# Side-chain edits in a minibinder against Treponema ribonuclease P protein

The site on the Treponema ribonuclease P protein component posed a mixed chemical problem: hydrophobic side chains, which favor burial, lay among flexible, positively charged arginines and lysine, which need water or polar partners.

Target sequence: MAASRVSSRCSTVRVTFDACERLRGSCRVRAVFKQGRRFCYGRACLFVLPNGCTCSRFLATFRRGYGKAVARNRARRLSKEAYRALKSSLVPGFDLVLLVSVVEDSLAAYQRLLCVLCDRARLFSEFTAERQE

Starting 88-residue helical binder: MSEFEREYERILAEFEELDRRIEAGEIPEEEVDETIEELERLMSQAYDLYFDMKEAGEDRELIEKAFFLYEDVMNAYGYMIMVRDRLQ

Computed backbone of the complex, before any changes:
């Protein structure tokens, strides 16, 4: 019983972080931007849309003039690292798109940014009631 | 120039002209919805191209260029969504 029912659901469950934790496909990204709730802080915004799955998916995108490929790849890496540090504290089941115009090029800056945005989006499981204002 | 490369150059040229106008603040309020629709089309085309190149085993450098084009269009799309929402 568990194997057959679970394997149907498990065949959709992540085998690698790429299959479960990466937001993929232009249709899904469009849905997040068009239907998601938007939360902004500084020169960045987080779009949040429920995904109906057991895990959240995260994508960061940077304004074209942000920098050359090296700078953009570093920024992408830092944003993902910052997200991974927070994700265990967040309510799962959301697609998240971070739209960045400008942010300080440091892990700490991305951590602060995502902490504020996720708090405004009421994604923290422990702090949701405390942060409702 | 391969068919993939030709398609990449076409999408890039269309996007660059649109993005130039976006960057310059030359998109009138009444054209914002149309601009969003155009970016949707370009984003879908860029993603499909990137995916098709990967499936075909195309040159790695060209695959990366297609991915960055998709990413650039996606960012511009998100920006224009924000612009539209500010106008409402």
């Amino acid at each position: 019983m568990a194997a057959s029912r679970v394997s149907s659901r498990c065949s959709t469950v992540r085998v690698t972080f790429d299959a479960c934790e990466r937001l993929r496909g232009s249709c899904r990204v469009r849905a997040v931007f068009k239907q998601g709730r938007r939360f902004c802080y500084g020169r960045a915004c987080l779009f949040v849309l429920p995904n109906g799955c057991t895990c959240s998916r995260f994508l960061a995108t940077f304004r074209r003039g942000y920098g050359k490929a090296v700078a953009r790849n570093r920024a992408r890496r830092l944003s993902k690292e910052a997200y991974r540090a927070l994700k265990s504290s967040l309510v799962p089941g959301f697609d998240l798109v971070l739209l960045v115009s400008v942010v300080e090029d440091s892990l700490a800056a991305y951590q602060r940014l995502l902490c504020v945005l996720c708090d405004r989006a009421r994604l923290f499981s422990e702090f949701t009631a405390e942060r409702q204002e | 120039m391969s068919e993939f490369e030709r398609e990449y150059e076409r999408i890039l040229a269309e996007f660059e002209e649109l993005d130039r106008r976006i960057e310059a603040g030359e998109i009138p309020e009444e054209e914002v919805d149309e601009t969003i629709e155009e970016l949707e089309r370009l984003m879908s085309q860029a993603y499909d191209l990137y995916f098709d190149m990967k499936e075909a085993g195309e040159d790695r450098e060209l695959i990366e260029k297609a991915f960055f084009l998709y990413e650039d269009v996606m960012n511009a799309y998100g920006y224009m969504i924000m612009v539209r929402d500010r106008l409402q």

All structures and outcomes here were computed, with no affinity measurements behind them. Each mutant was compared with the parent sequence, meaning the best design up to that point, and its edits were carried forward only where stated.

## 1. Positions 43 and 71

Methionine 43 to lysine, in binder helix 2, was combined with glutamate 71 to arginine, in helix 3. Met43 had rested against target Ser26 and Arg30, and Glu71 had formed a salt bridge with target Arg76. In predicted binding, the pair made the binder far inferior to the parent sequence. No reliable pose emerged, plausibly because both new positive charges faced target arginines.

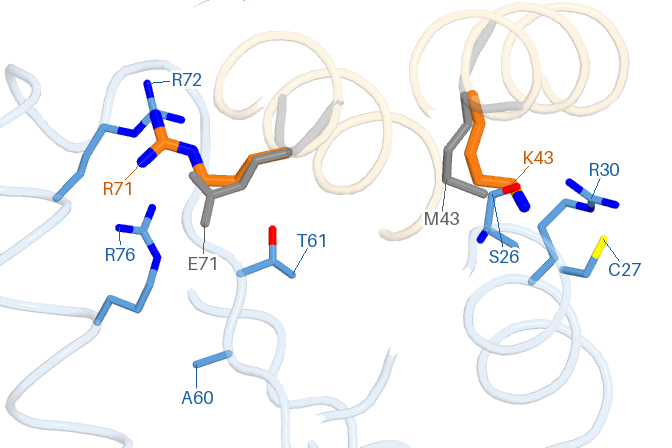
Methionine 43 to lysine and glutamate 71 to arginine, overlaid on the parent pose near target Ser26, Arg30 and Arg76, with old side chains gray, new ones orange and target residues blue. Dashes in these pictures mark polar contacts in a single prediction; the description keeps to bonds found in a majority of the models.

## 2. Positions 44 and 77

Serine 44 to arginine accompanied tyrosine 77 to valine. Ser44 had grazed target Ser26 and Arg30, while Tyr77 had lain against target Arg30 and Phe33. These edits disfavored modelled binding. The binder adopted a different pose, with Val77 on target Ser26 and Arg44 lacking a stable partner. Losing the aromatic ring may have undermined the original arrangement.

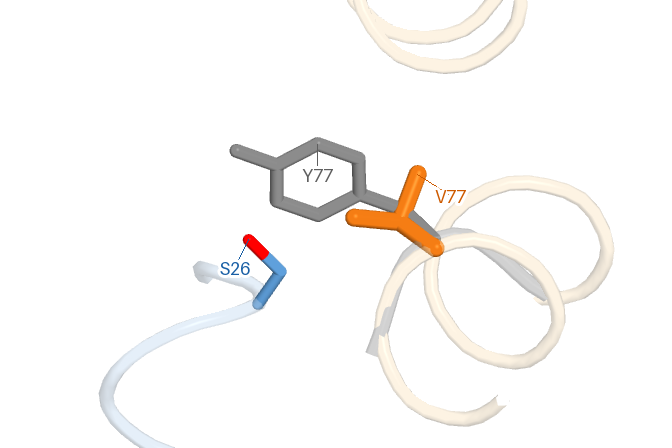
Tyrosine 77 to valine beside target Ser26, with the parent binder overlaid on the new pose.

## 3. Positions 47 and 68

Tyrosine 47 to leucine and phenylalanine 68 to asparagine replaced two rings, the first touching target Gly25 and the second target Ala69 and Asn73. Relative to the parent sequence, the pair was predicted to be highly detrimental. The binder could not be placed with confidence, leaving the cause unresolved.

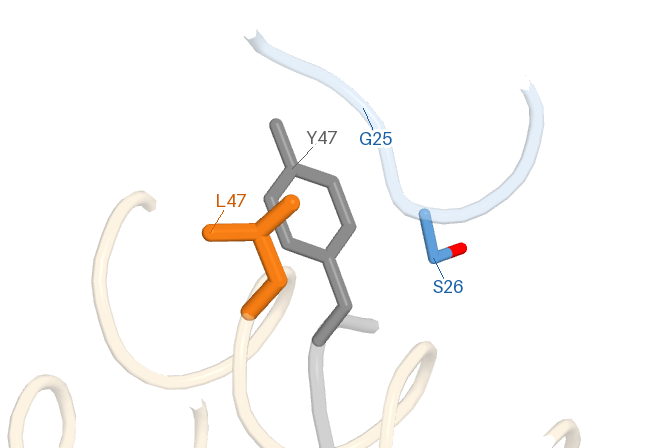
Tyrosine 47 to leucine near target Gly25 and Ser26.

## 4. Positions 72 and 85

This mutant carried aspartate 72 to leucine and aspartate 85 to valine. Asp72 had touched target Arg64 and formed a salt bridge with target Arg72; Asp85 had scarcely reached target Arg38. The computed effect on binding was a reduction. Leu72 still met target Arg64 and Val85 contacted target Arg38, but the salt bridge disappeared. Nonpolar contact probably compensated poorly for the lost charges.

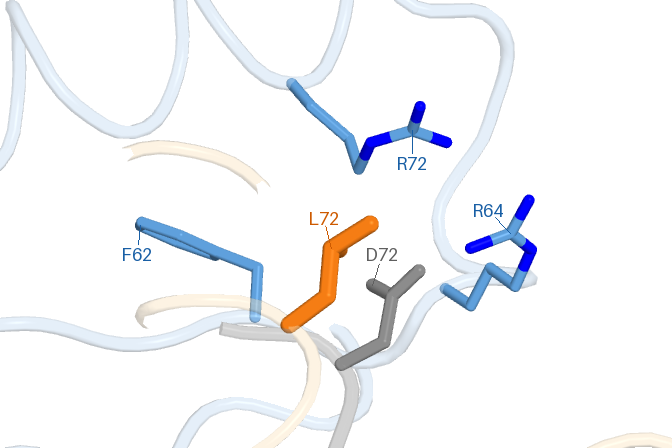
Aspartate 72 to leucine among target Phe62, Arg64 and Arg72.

## 5. Positions 19 and 82

Aspartate 19 to tyrosine, in helix 1, was paired with methionine 82 to isoleucine. Asp19 had formed an ion pair with target Arg63, and Met82 had nestled among target Arg38, Cys45, Phe47 and Leu99. The mutant looked like a large step backward in the prediction. It had no dependable pose; the lost charge or a poor fit of β-branched isoleucine could have been responsible.

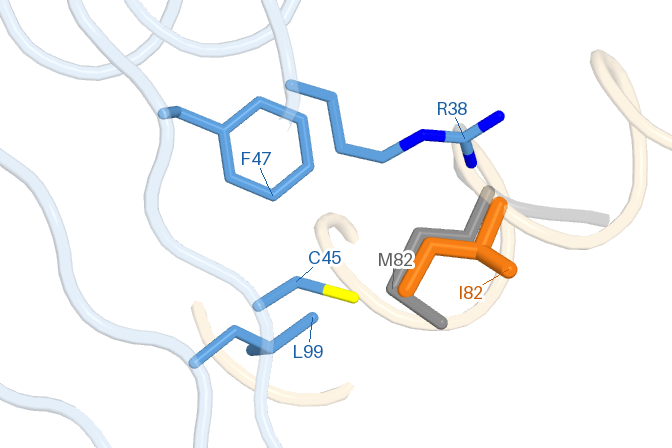
Methionine 82 to isoleucine, overlaid on the parent pose near target Arg38, Cys45, Phe47 and Leu99.

## 6. Positions 71 and 82

Glutamate 71 to proline and methionine 82 to arginine altered the residues facing target Arg76 and the target patch around Phe47, respectively. Expected binding fell far below that of the parent sequence. No convincing complex was obtained. Proline may have distorted helix 3, and arginine would have brought positive charge to a largely nonpolar surface beside target Arg38.

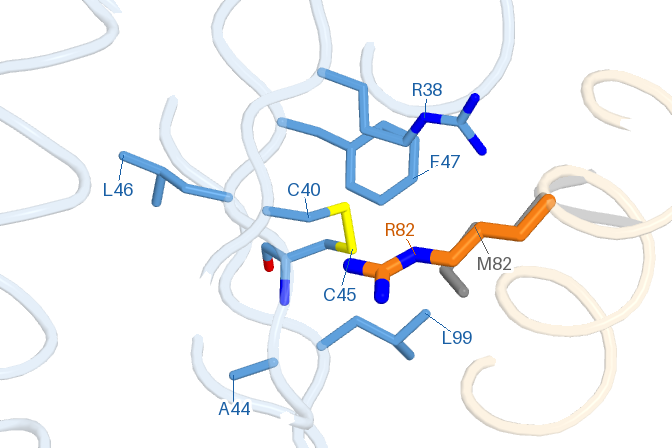
Methionine 82 to arginine, overlaid on the parent pose near target Arg38, Cys45, Phe47 and Leu99.

## 7. Positions 15 and 71

Phenylalanine 15 to tyrosine came with glutamate 71 to isoleucine. Phe15 had brushed target Arg64, and Glu71 had paired with target Arg76. The edits strongly disfavored predicted binding, and the pose was uncertain. Isoleucine perhaps suited the polar surroundings poorly, although its contribution was not isolated.

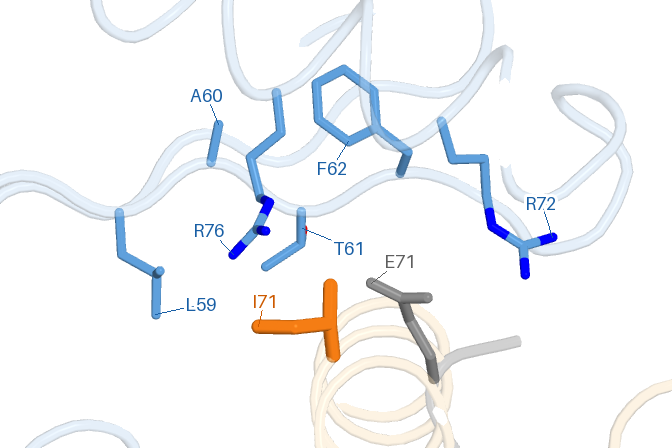
Glutamate 71 to isoleucine near target Thr61, Arg72 and Arg76.

## 8. Position 81

Isoleucine 81 to tryptophan enlarged a helix 3 side chain that had contacted target Phe33. The edit was predicted to be beneficial, and the mutant became the parent sequence. Trp81 reached both Phe33 and Lys34 of the target, while binder Glu40 switched its salt bridge from target Lys34 to Arg30. The broad indole probably covered the phenyl ring and the lysine's hydrocarbon stem better than isoleucine could.

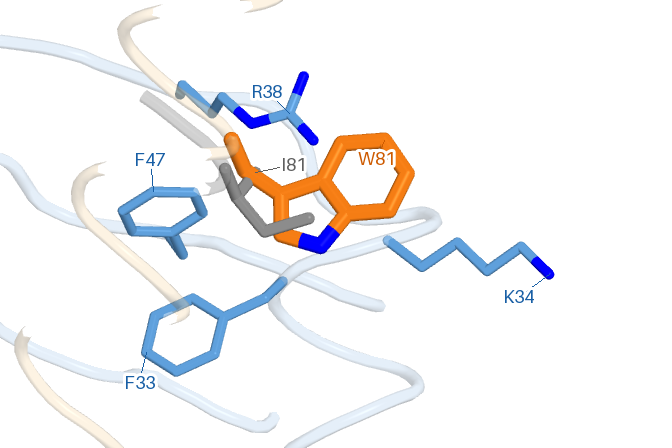
Isoleucine 81 to tryptophan beside target Phe33 and Lys34.

## 9. Positions 75 and 79

Asparagine 75 to isoleucine was combined with tyrosine 79 to glutamine. Asn75 had hydrogen-bonded to the backbone of target Thr61 and touched target Phe62 and Leu99; Tyr79 had skimmed that same leucine. The effect on computed binding was a large reduction. Ile75 lay along target Thr61, Phe62 and Arg63 without the hydrogen bond, and Gln79 hardly reached target Arg63. Covering polar backbone with a nonpolar side chain was a likely cost.

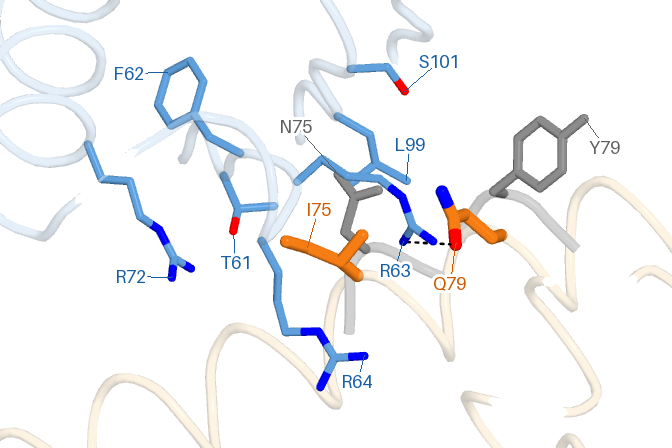
Asparagine 75 to isoleucine and tyrosine 79 to glutamine near target Thr61, Phe62, Arg63 and Leu99.

## 10. Positions 47 and 68

The edits were tyrosine 47 to glutamate and phenylalanine 68 to glutamine. In this parent, Tyr47 had touched target Gly25 and Ser26, and Phe68 target Ala69 and Arg72. The modelled mutant looked like an improvement, and both edits were kept. Glu47 hydrogen-bonded to target Ser26, Gln68 rested on target Arg72, and binder Asn75 gained a hydrogen bond to the backbone of target Phe62. Neither ring appeared essential; the contrast with mutant 3 may have reflected glutamate's polarity, glutamine's longer reach, or both.

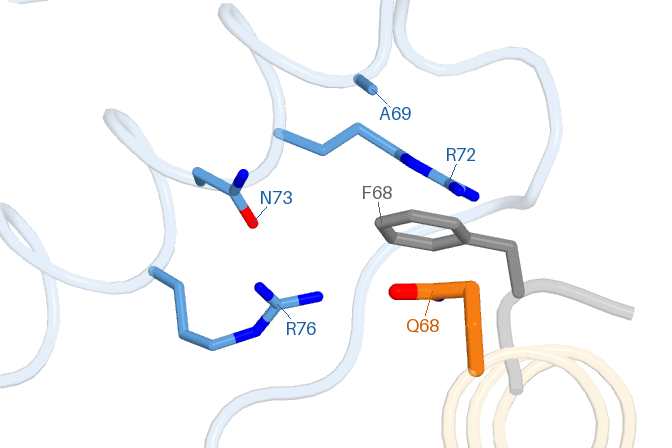
Phenylalanine 68 to glutamine near target Ala69, Arg72 and Asn73.

## 11. Positions 40 and 81

Glutamate 40 to aspartate and tryptophan 81 to valine shortened two side chains. Glu40 had paired with target Arg30, and Trp81 had covered target Phe33 and Lys34. In predicted binding, the mutant was far inferior to the parent sequence. Asp40 kept the salt bridge, whereas Val81 reached only target Phe33. Together with mutant 8, this suggested that losing the indole was the main cost.

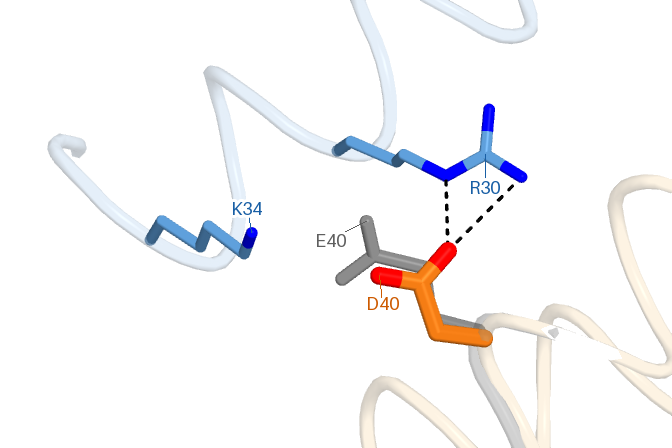
Glutamate 40 to aspartate near target Arg30 and Lys34.

## 12. Positions 51 and 52

Phenylalanine 51 to tryptophan accompanied aspartate 52 to threonine in helix 2. Phe51 had touched target Arg9, while Asp52 had no persistent target partner. The edits had a roughly neutral influence on modelled binding and were not retained. Neither new residue engaged the target steadily, suggesting that these positions were peripheral.

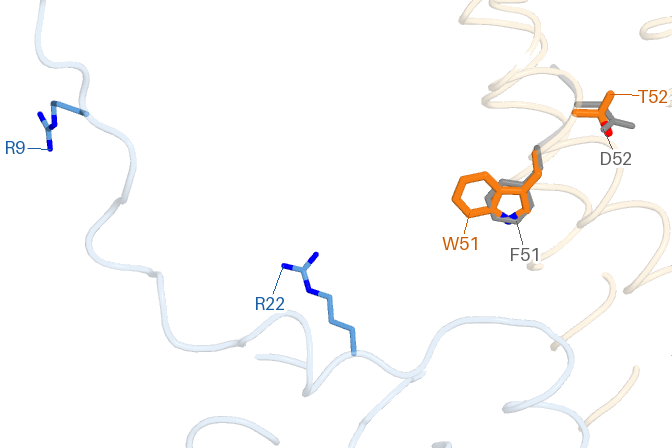
Phenylalanine 51 to tryptophan and aspartate 52 to threonine, with target Arg9 and Arg22.

## 13. Positions 75 and 82

Asparagine 75 to histidine was paired with methionine 82 to leucine. Asn75 had hydrogen-bonded to the target backbone at Thr61 and Phe62, while Met82 by now contacted only target Cys45. The pair was expected to benefit binding and entered the parent sequence. His75 bonded instead to the target backbone at Arg63 and Val100, and Leu82 engaged target Arg38, Cys45, Phe47 and Leu99. Either the new hydrogen bonds or the fuller packing could have explained the gain.

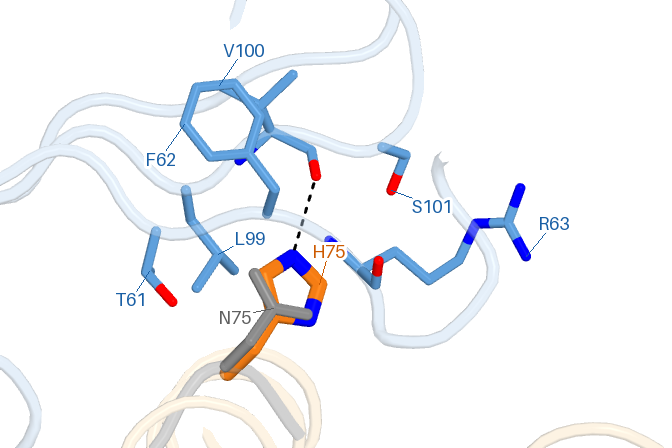
Asparagine 75 to histidine among target Thr61, Phe62, Arg63 and Val100.

## 14. Position 78

Glycine 78 to alanine added a methyl group where helix 3 had only lightly met target Phe33, Phe47 and Leu99. Judged against the parent sequence, predicted binding was reduced. Ala78 contacted those residues, but binder His75 lost its bond to target Val100, and binder Asp72 its salt bridge with target Arg72. The methyl may have wedged the helix away from its preferred seat.

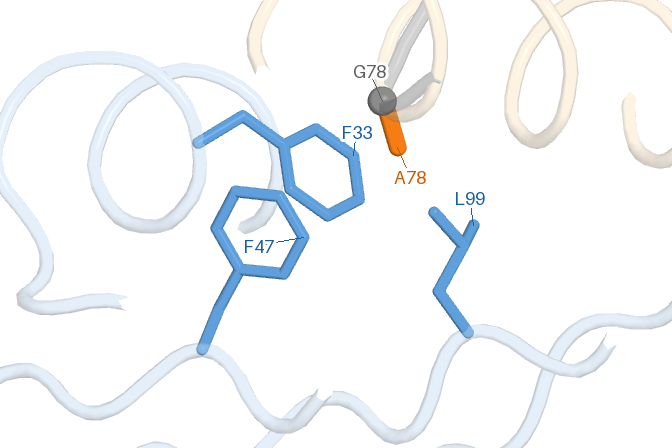
Glycine 78 to alanine facing target Phe33, Phe47 and Leu99.

## 15. Positions 74 and 79

Methionine 74 to phenylalanine came with tyrosine 79 to alanine. Met74 had sat among target Val29, Phe33, Leu59 and Thr61, while Tyr79 had grazed target Leu99. Computationally, the mutant looked like a step backward. Phe74 additionally reached target Val97, but binder Glu16 lost its packing against target Arg64, and binder Asp72 its salt bridge to that arginine. The rigid ring or the smaller Ala79 may have shifted the binder.

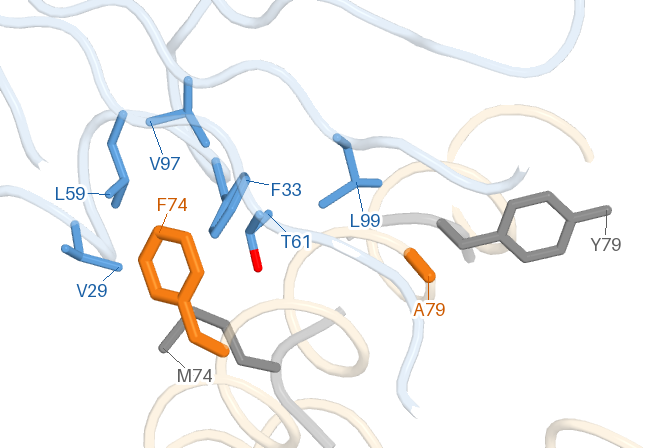
Methionine 74 to phenylalanine and tyrosine 79 to alanine near target Val29, Phe33, Leu59, Val97 and Leu99.

## 16. Positions 12 and 71

Leucine 12 to arginine was combined with glutamate 71 to glutamine. Leu12 had brushed target Arg64, and Glu71 had formed its salt bridge with target Arg76. Predicted binding was about on par with the parent sequence, which was retained. Arg12 remained marginal, while Gln71 leaned on target Arg76 and made a backbone hydrogen bond with target Thr61. A similarly shaped polar residue could apparently stand in for the acid.

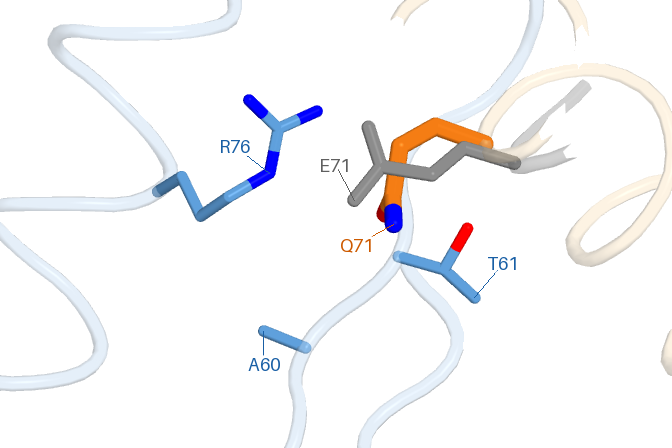
Glutamate 71 to glutamine near target Ala60, Thr61 and Arg76.

## The resulting design and the target's preferences

Mutant 13 was the best design overall, with predicted binding far better than at the start. It carried tyrosine 47 to glutamate, phenylalanine 68 to glutamine, asparagine 75 to histidine, isoleucine 81 to tryptophan and methionine 82 to leucine.

Final sequence: MSEFEREYERILAEFEELDRRIEAGEIPEEEVDETIEELERLMSQAEDLYFDMKEAGEDRELIEKAFQLYEDVMHAYGYMWLVRDRLQ

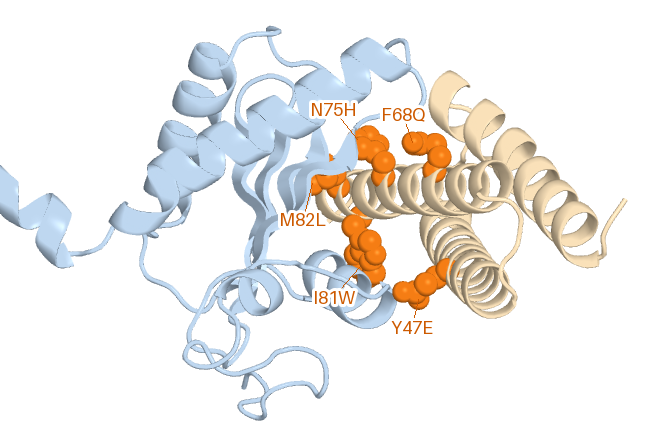
The final complex, with the target pale blue, the binder pale orange and side chains that differ from the start as orange spheres.

The predictions favored a closely fitted nonpolar face on binder helix 3: flexible Met74, aromatic Tyr77 and Trp81 around target Phe33, Leu82 on the patch around target Phe47, and glycine at 78. Within that face, position 75 appeared to need a side chain able to hydrogen-bond to the target backbone.

Around it, they favored acids facing target arginines: binder Glu16, Asp19 and Asp72 at Arg64, Asp72 also at Arg72, Glu40 at Arg30 and Asp85 at Arg38. Binder Glu47 supplied hydrogen bonding to target Ser26, and position 71 accepted glutamate or glutamine.

The predictions argued against added bulk at binder position 78. Less directly, because these edits came in pairs, they also disfavored valine at 77 or 81, phenylalanine at 74, aliphatic replacements at 71, 72 or 75, arginine or proline at 71, and arginine or isoleucine at 82.